# Editing an antibody against a Limnohabitans zinc/iron-chelating domain protein

The starting design is an antibody Fv, made of heavy-chain (HC) and light-chain (LC) variable domains. Its target is a zinc/iron-chelating domain-containing protein from an unclassified Limnohabitans, possibly a single domain of that protein.

Target sequence: MLFDHCAECQSCCHVDAGFGTLEITLTKDEATVHKQLCIEDRCTHLGNQGCQLGDEKPLSCKLYPLSFDHQANQYYFDAACPLLPEYKRQLKNPNSEAAMHLKQMDHLLTQLIDTDKDFLKRNREVDLDFFELTPISTPTYLKNKS

Starting design: VH: EVQLQQSGPVLVKPGASVKISCKASGYTFIDYFMHWVRQSNGKSLEWIGRIFPRSNAISYKHNFKDKASLTVDKSSSTAYMELHSLTSEDSAVYYCARGAGDYWGQGTTLTVSS VL: QAVVTQESALTTSPGETVTLTCRSSTGAIGDSQYANWVQEKPDHLFTGLIAGNDKLIPGVPARFSGSLIGDKAALTITGAQTEDEAIYFCALAHKEQLVFGGGTKLTVL

Residues are numbered sequentially along each chain, not by an antibody numbering scheme. All structures and binding effects described here are computed predictions, not measurements.

The Fv sits over a target loop running from D16 to G20. Target D16 forms a salt bridge with HC R50 and a hydrogen bond with HC H35, while target F19 lies among HC H35 and A100 and LC Y34, A93 and L98. On one side, CDR-H2 covers target E8 to S11 and H14. On the other, CDR-L1 and CDR-L3 reach target L128 to F131. Salt bridges also join HC D31 to target R42 and LC K55 to target E40.

Each round edits the reference, meaning the best design so far, and is judged against it.

## Round 1: HC F52W

HC F52, in CDR-H2, rests against target S11 and H14. Replacing it with tryptophan makes the modelled interaction stronger, and the edit enters the reference.

W52 keeps those contacts, reaches target C9 and hydrogen bonds to its backbone. The indole offers a broader ring and an NH donor that phenylalanine lacks. This probably outweighs what is lost nearby, including hydrogen bonds from HC R54 to target Q10 and from HC S55 to target S11.

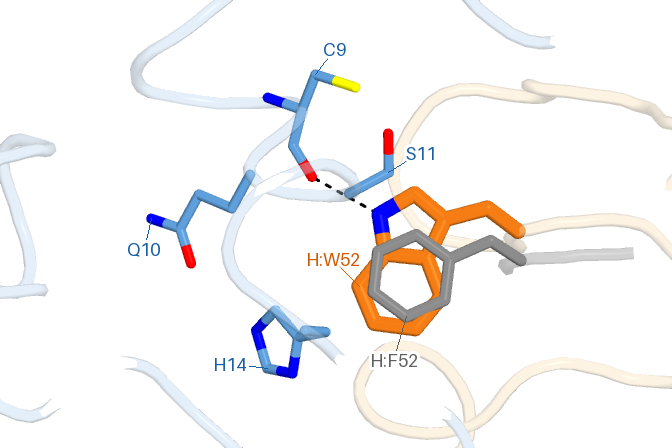
HC F52W beside target C9, Q10, S11 and H14, with the old side chain gray, the new one orange and target residues blue. Dashes in these pictures mark polar contacts in a single prediction; a bond that most other predictions lack is treated as absent in the text.

## Round 2: LC Y34H and E96N

LC Y34, in CDR-L1, lies against target F19 and G20, and LC E96, in CDR-L3, sits near the similarly charged target D78. Together the edits are predicted to be helpful, so both are kept.

H34 preserves the ring contacts and adds a hydrogen bond to the target F19 backbone. N96 only grazes the target, but it removes a negative charge from beside an acidic surface, and LC K95 now meets target E132. Either the new bond or reduced repulsion could explain the gain.

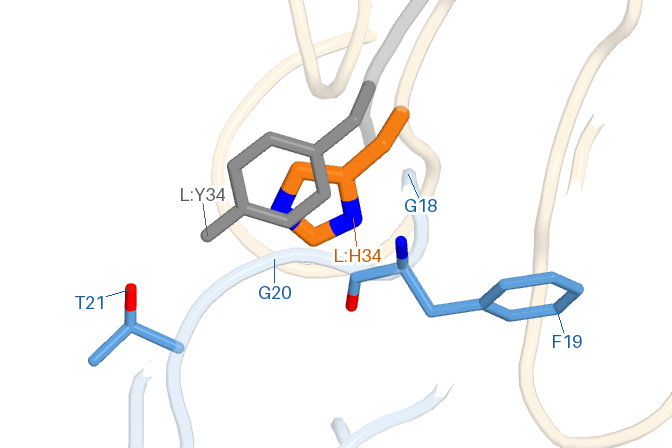
LC Y34H with target G18, F19, G20 and T21.

## Round 3: HC R54L and LC H34Y

HC R54, in CDR-H2, lies along target E8, C9 and Q10, close to the positive target R42. LC H34 holds its backbone bond to target F19. With leucine and tyrosine in their places, the modelled interaction gets weaker, and the reference stands.

L54 covers the same residues without the like-charge pairing, while Y34 keeps the ring contacts but loses the hydrogen bond. That loss may matter, or arginine may suit the neighborhood of acidic target E8 despite R42. The pair cannot separate these explanations.

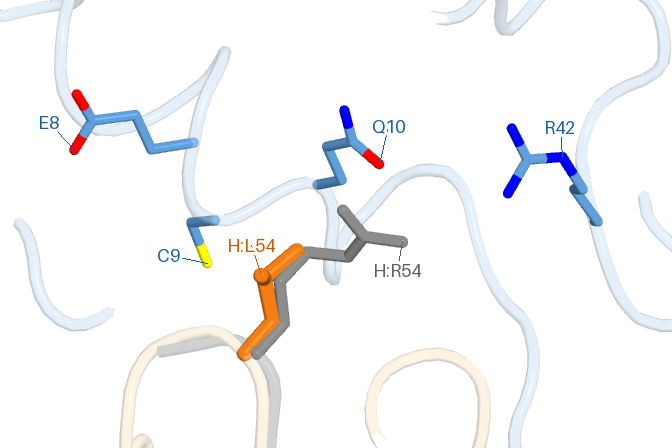
HC R54L with target E8, C9, Q10 and R42.

## Round 4: HC A100I

HC A100, in CDR-H3, makes a backbone-to-backbone hydrogen bond with target A17 and fits against target G18 and F19. Isoleucine here is predicted to be harmful and is discarded.

Although larger, I100 makes only glancing contact with target D16 to G18. The bond to A17 disappears, as does the one from LC H34 to target F19. The branched side chain probably keeps the two backbones from approaching closely, so extra hydrophobic bulk ends up costing contact.

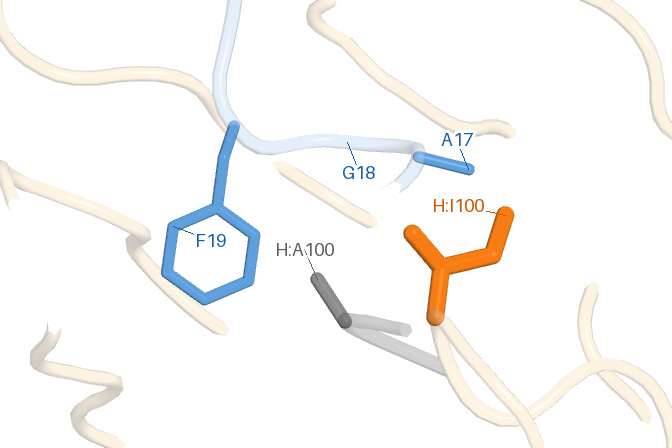
HC A100I with target A17, G18 and F19.

## Round 5: HC R50Q and R54L

These CDR-H2 arginines have different roles: HC R50 pairs with target D16, and HC R54 runs along target E8 to Q10. Changing both makes the modelled interaction much weaker, and neither edit is kept.

Q50, shorter and neutral, scarcely reaches target D16, while L54 retains target C9 and Q10 but leaves E8. R54L also appeared in the milder setback of round 3, which points to the lost salt bridge as a likely major cost, though R50Q is not tested alone.

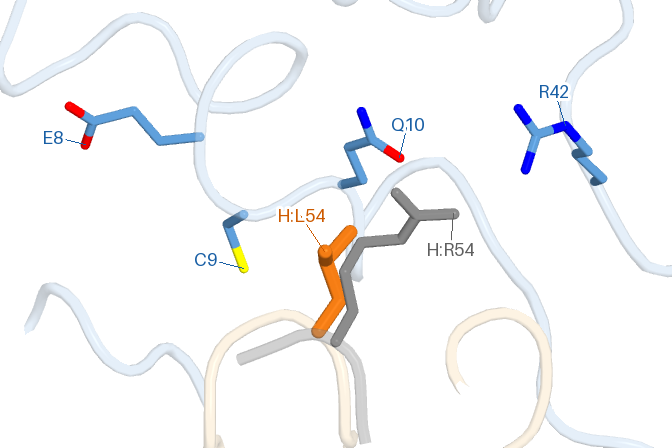
HC R54L with target E8, C9, Q10 and R42.

## Round 6: HC W52M and LC H34Q

HC W52 bonds to the target C9 backbone and covers target S11 and H14. LC H34 bonds to the target F19 backbone and touches F19 and G20. Exchanging both rings for flexible side chains is predicted to be very harmful, leaving the reference unchanged.

M52 merely brushes target H14, and Q34 keeps its neighbors but not its hydrogen bond. A new bond from LC N96 to target E132 does not compensate. Methionine has neither the flat face nor the side-chain donor of tryptophan, which plausibly explains part of the drop.

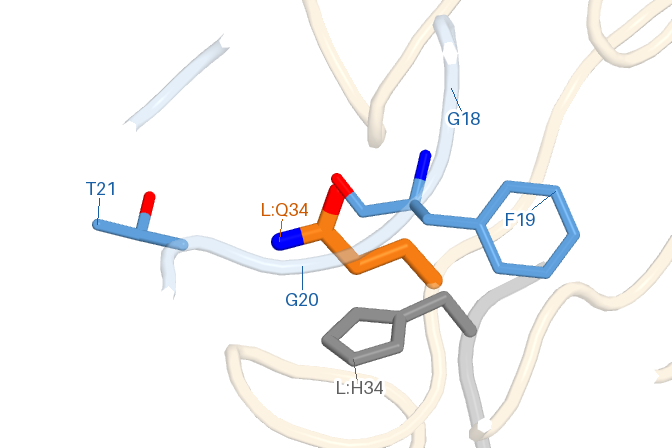
LC H34Q with target G18, F19, G20 and T21.

## Round 7: LC N96K and Q97Y

LC N96 and Q97, in CDR-L3, both skim target F19 and E132, and N96 also skims target A80. The modelled interaction stays about the same with lysine and tyrosine, so the edits are not adopted.

Both new residues engage target E132, K96 through a salt bridge and Y97 through a hydrogen bond. The contacts alone would suggest a gain. Perhaps these polar pairings recover little more than the cost of displacing water and ordering the side chains.

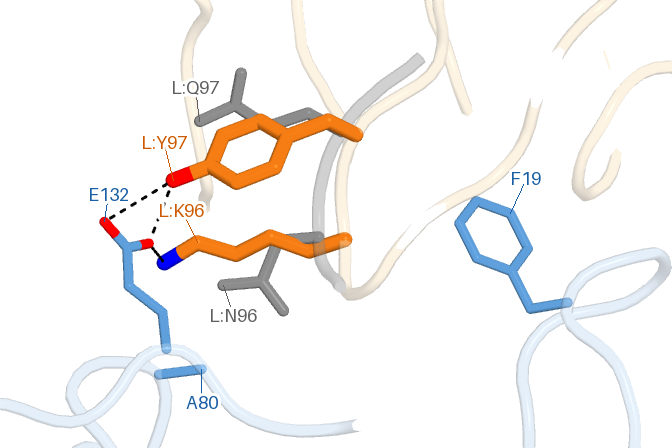
LC N96K and Q97Y with target F19, A80 and E132.

## Round 8: HC H35P and R54H

HC H35, in CDR-H1, hydrogen bonds to target D16 and touches target F19, while HC R54 borders target E8 to Q10. The modelled interaction becomes far weaker with this pair, which is dropped.

P35 has no lasting contact with the target, and H54 bonds to the target E8 backbone. Although HC F33 gains a bond to target D16, the HC R50 salt bridge and the bonds from HC A100 and LC H34 to the target loop all vanish. Proline cannot donate a hydrogen bond and restricts the backbone, so it may be distorting the center of the site.

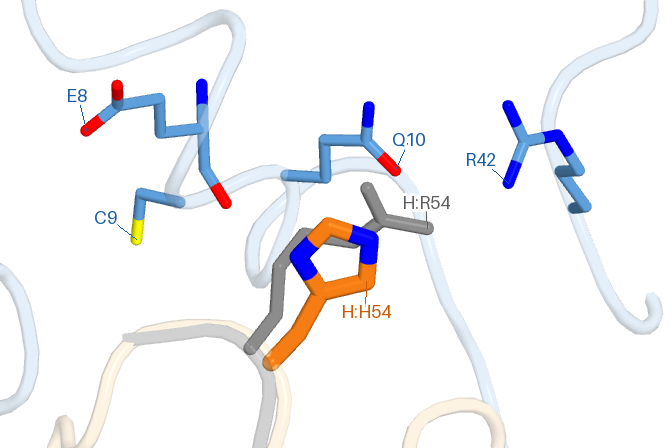
HC R54H with target E8, C9, Q10 and R42.

## Round 9: HC H35N and D102Y

HC H35 contacts target D16 and F19, and HC D102, in CDR-H3, lies just within reach of target A17. The combination is predicted to be harmless but brings no clear gain, so the reference is retained.

N35 keeps the hydrogen bond to target D16 while giving up the ring's packing, and Y102 settles against target A17. Asparagine can evidently stand in for histidine as a polar partner here, although a loss at one position could be masking a gain at the other.

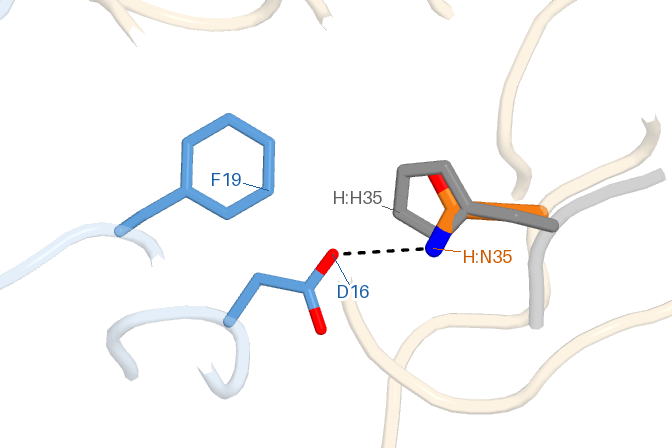
HC H35N with target D16 and F19.

## Round 10: HC W52F

HC W52 spans target S11 and H14 and bonds to the target C9 backbone. Restoring phenylalanine weakens the modelled interaction, and tryptophan stays.

F52 still covers target S11 and H14 but cannot bond to C9. LC H34 also loses its backbone bond, and new bonds from HC S55 to target S11 and LC N96 to target E132 do not make up the difference. This single edit confirms the preference seen in round 1, now with a different LC.

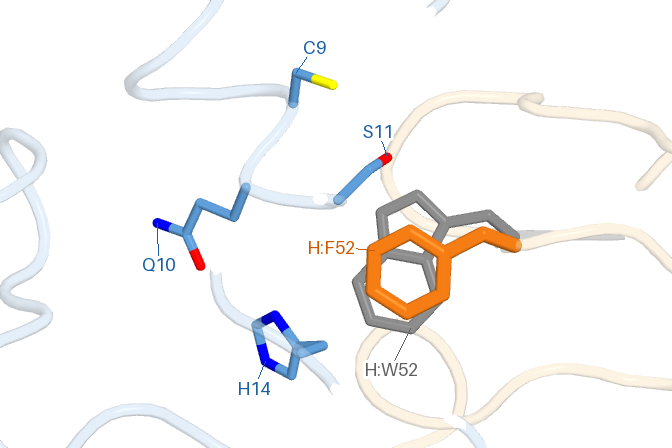
HC W52F with target C9, Q10, S11 and H14.

## Round 11: HC A100F and LC N36T

HC A100 bonds to the target A17 backbone, and LC N36, in CDR-L1, bonds to the backbone of neighboring target G18. The two edits are predicted to be severely harmful and are rejected.

The complex cannot be modelled with confidence, so no new contacts can be described. Phenylalanine may crowd the loop, as isoleucine seemed to, and threonine may be too short to replace asparagine, but both ideas are conjecture.

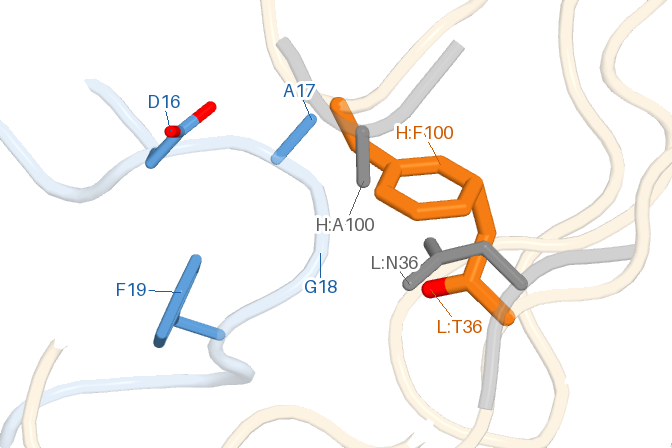
HC A100F and LC N36T with target D16, A17, G18 and F19.

## Round 12: HC R50K and R54I

HC R50 supplies the salt bridge to target D16, and HC R54 contacts target E8 to Q10. With lysine and isoleucine the modelled interaction gets weaker, so both arginines remain.

K50 preserves the salt bridge, while I54 touches target C9 and Q10 but not E8. LC K95 loses contact with target E132, and LC L98 with target F19. Keeping the charge may be why this pair fares better than that of round 5. The remaining cost could come from lysine's different geometry or from isoleucine.

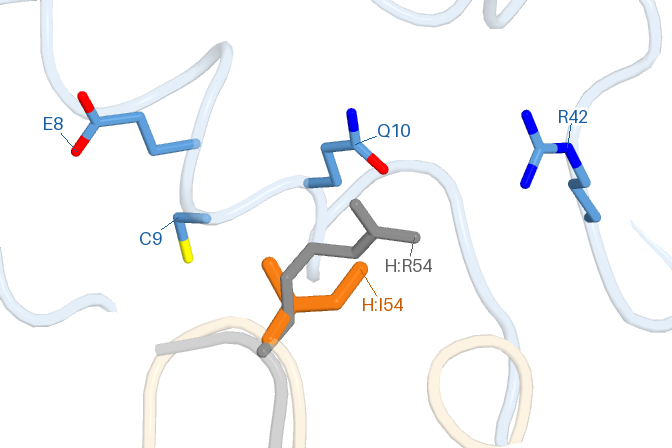
HC R54I with target E8, C9, Q10 and R42.

## Round 13: LC N53T and Q97N

LC N53, in CDR-L2, makes no consistent target contact, and LC Q97 lightly brushes target F19 and E132. The modelled interaction gets stronger, and both edits join the reference.

T53 remains out of contact and N97 remains marginal, so the contacts do not explain the gain. LC H34 even loses its hydrogen bond to target F19, suggesting that this bond is dispensable.

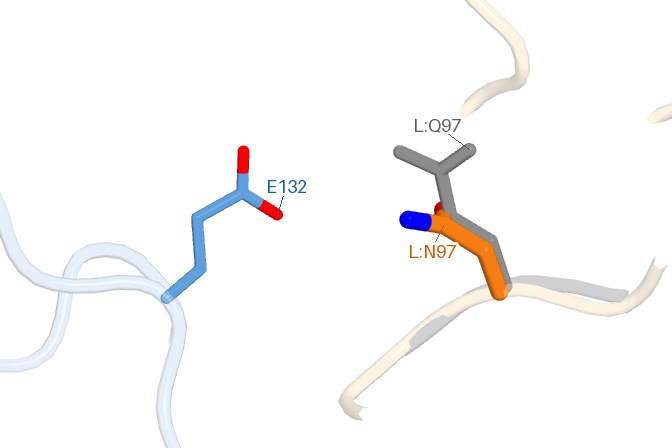
LC Q97N with target E132.

## Round 14: HC F33Y and D102I

HC F33, in CDR-H1, leans on target D16, and HC D102 sits at the fringe of target A17. This pair is predicted to be helpful and is carried forward.

Y33 and I102 make much the same contacts as their predecessors. Elsewhere, LC N96 gains a hydrogen bond to target E132 and LC K95 leaves target F130. Removing a negative charge facing an acidic target may help, as may a more polar ring beside D16. Neither edit is isolated, and removing that charge brought no net gain in round 9.

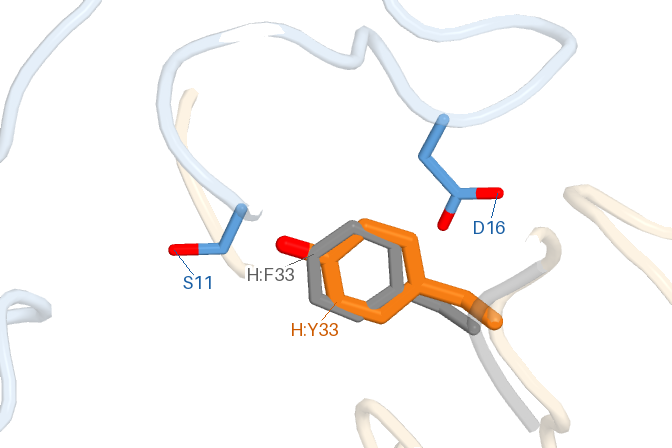
HC F33Y with target S11 and D16.

## Round 15: HC I30T and W52F

HC I30, in CDR-H1, has no stable contact with the target, whereas HC W52 engages target C9, S11 and H14. The modelled interaction gets much weaker, and the reference holds.

T30 also stays clear of the target. F52 again lacks the bond to the target C9 backbone, and HC R54 loses a bond to the target E8 backbone, while HC S55 regains one to target S11. Round 10 makes W52F a likely contributor, though I30T may add to the loss.

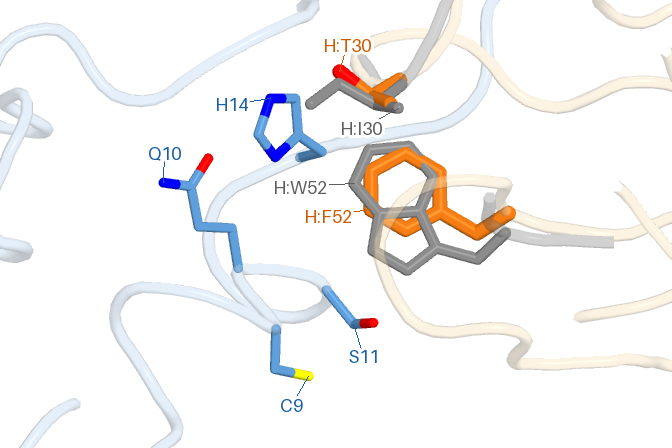
HC W52F and I30T with target C9, Q10, S11 and H14.

## The final design

The best design is the one from round 14. It carries HC F33Y, F52W and D102I with LC Y34H, N53T, E96N and Q97N. Its interface is modelled with confidence, and its predicted interaction is far stronger than that of the starting design.

Final design: VH: EVQLQQSGPVLVKPGASVKISCKASGYTFIDYYMHWVRQSNGKSLEWIGRIWPRSNAISYKHNFKDKASLTVDKSSSTAYMELHSLTSEDSAVYYCARGAGIYWGQGTTLTVSS VL: QAVVTQESALTTSPGETVTLTCRSSTGAIGDSQHANWVQEKPDHLFTGLIAGTDKLIPGVPARFSGSLIGDKAALTITGAQTEDEAIYFCALAHKNNLVFGGGTKLTVL

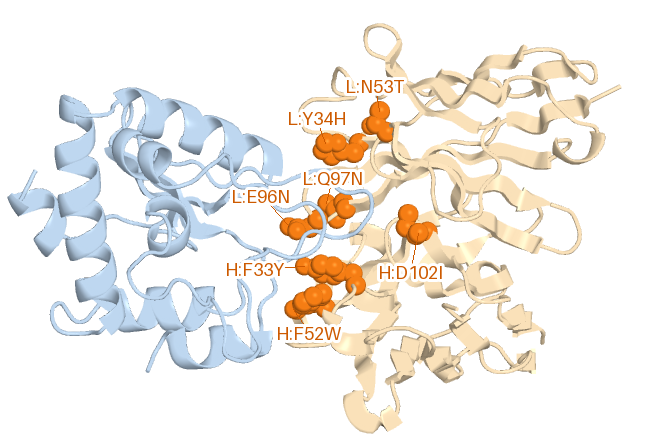
The whole final complex, with the target pale blue, the binder pale orange and side chains that differ from the start as orange spheres.

## What this target wants from a binder

The predictions favor a close fit around the target loop from D16 to G20. Target D16 is best served by a positive residue at HC 50, with arginine in the best design, and a hydrogen-bonding one at HC 35. Small HC A100 and polar LC N36 meet the loop's backbone, while LC H34, A93 and L98 surround target F19.

Beside target C9, S11 and H14, the best-supported preference is tryptophan at HC 52, offering both a broad ring and a donor. Every design that replaces HC R54 fares worse, although always with a second edit present. The final design also retains HC D31 against target R42 and LC K95 against the target stretch from L128 to E132.

At the margins, the predictions lean toward uncharged residues at LC 96 and HC 102, on evidence from paired edits, and extra bonds to target E132 bring no clear reward. They argue against bulk at HC 100 and a smaller side chain at HC 52, and, less directly, against proline at HC 35 or losing the charge at HC 50.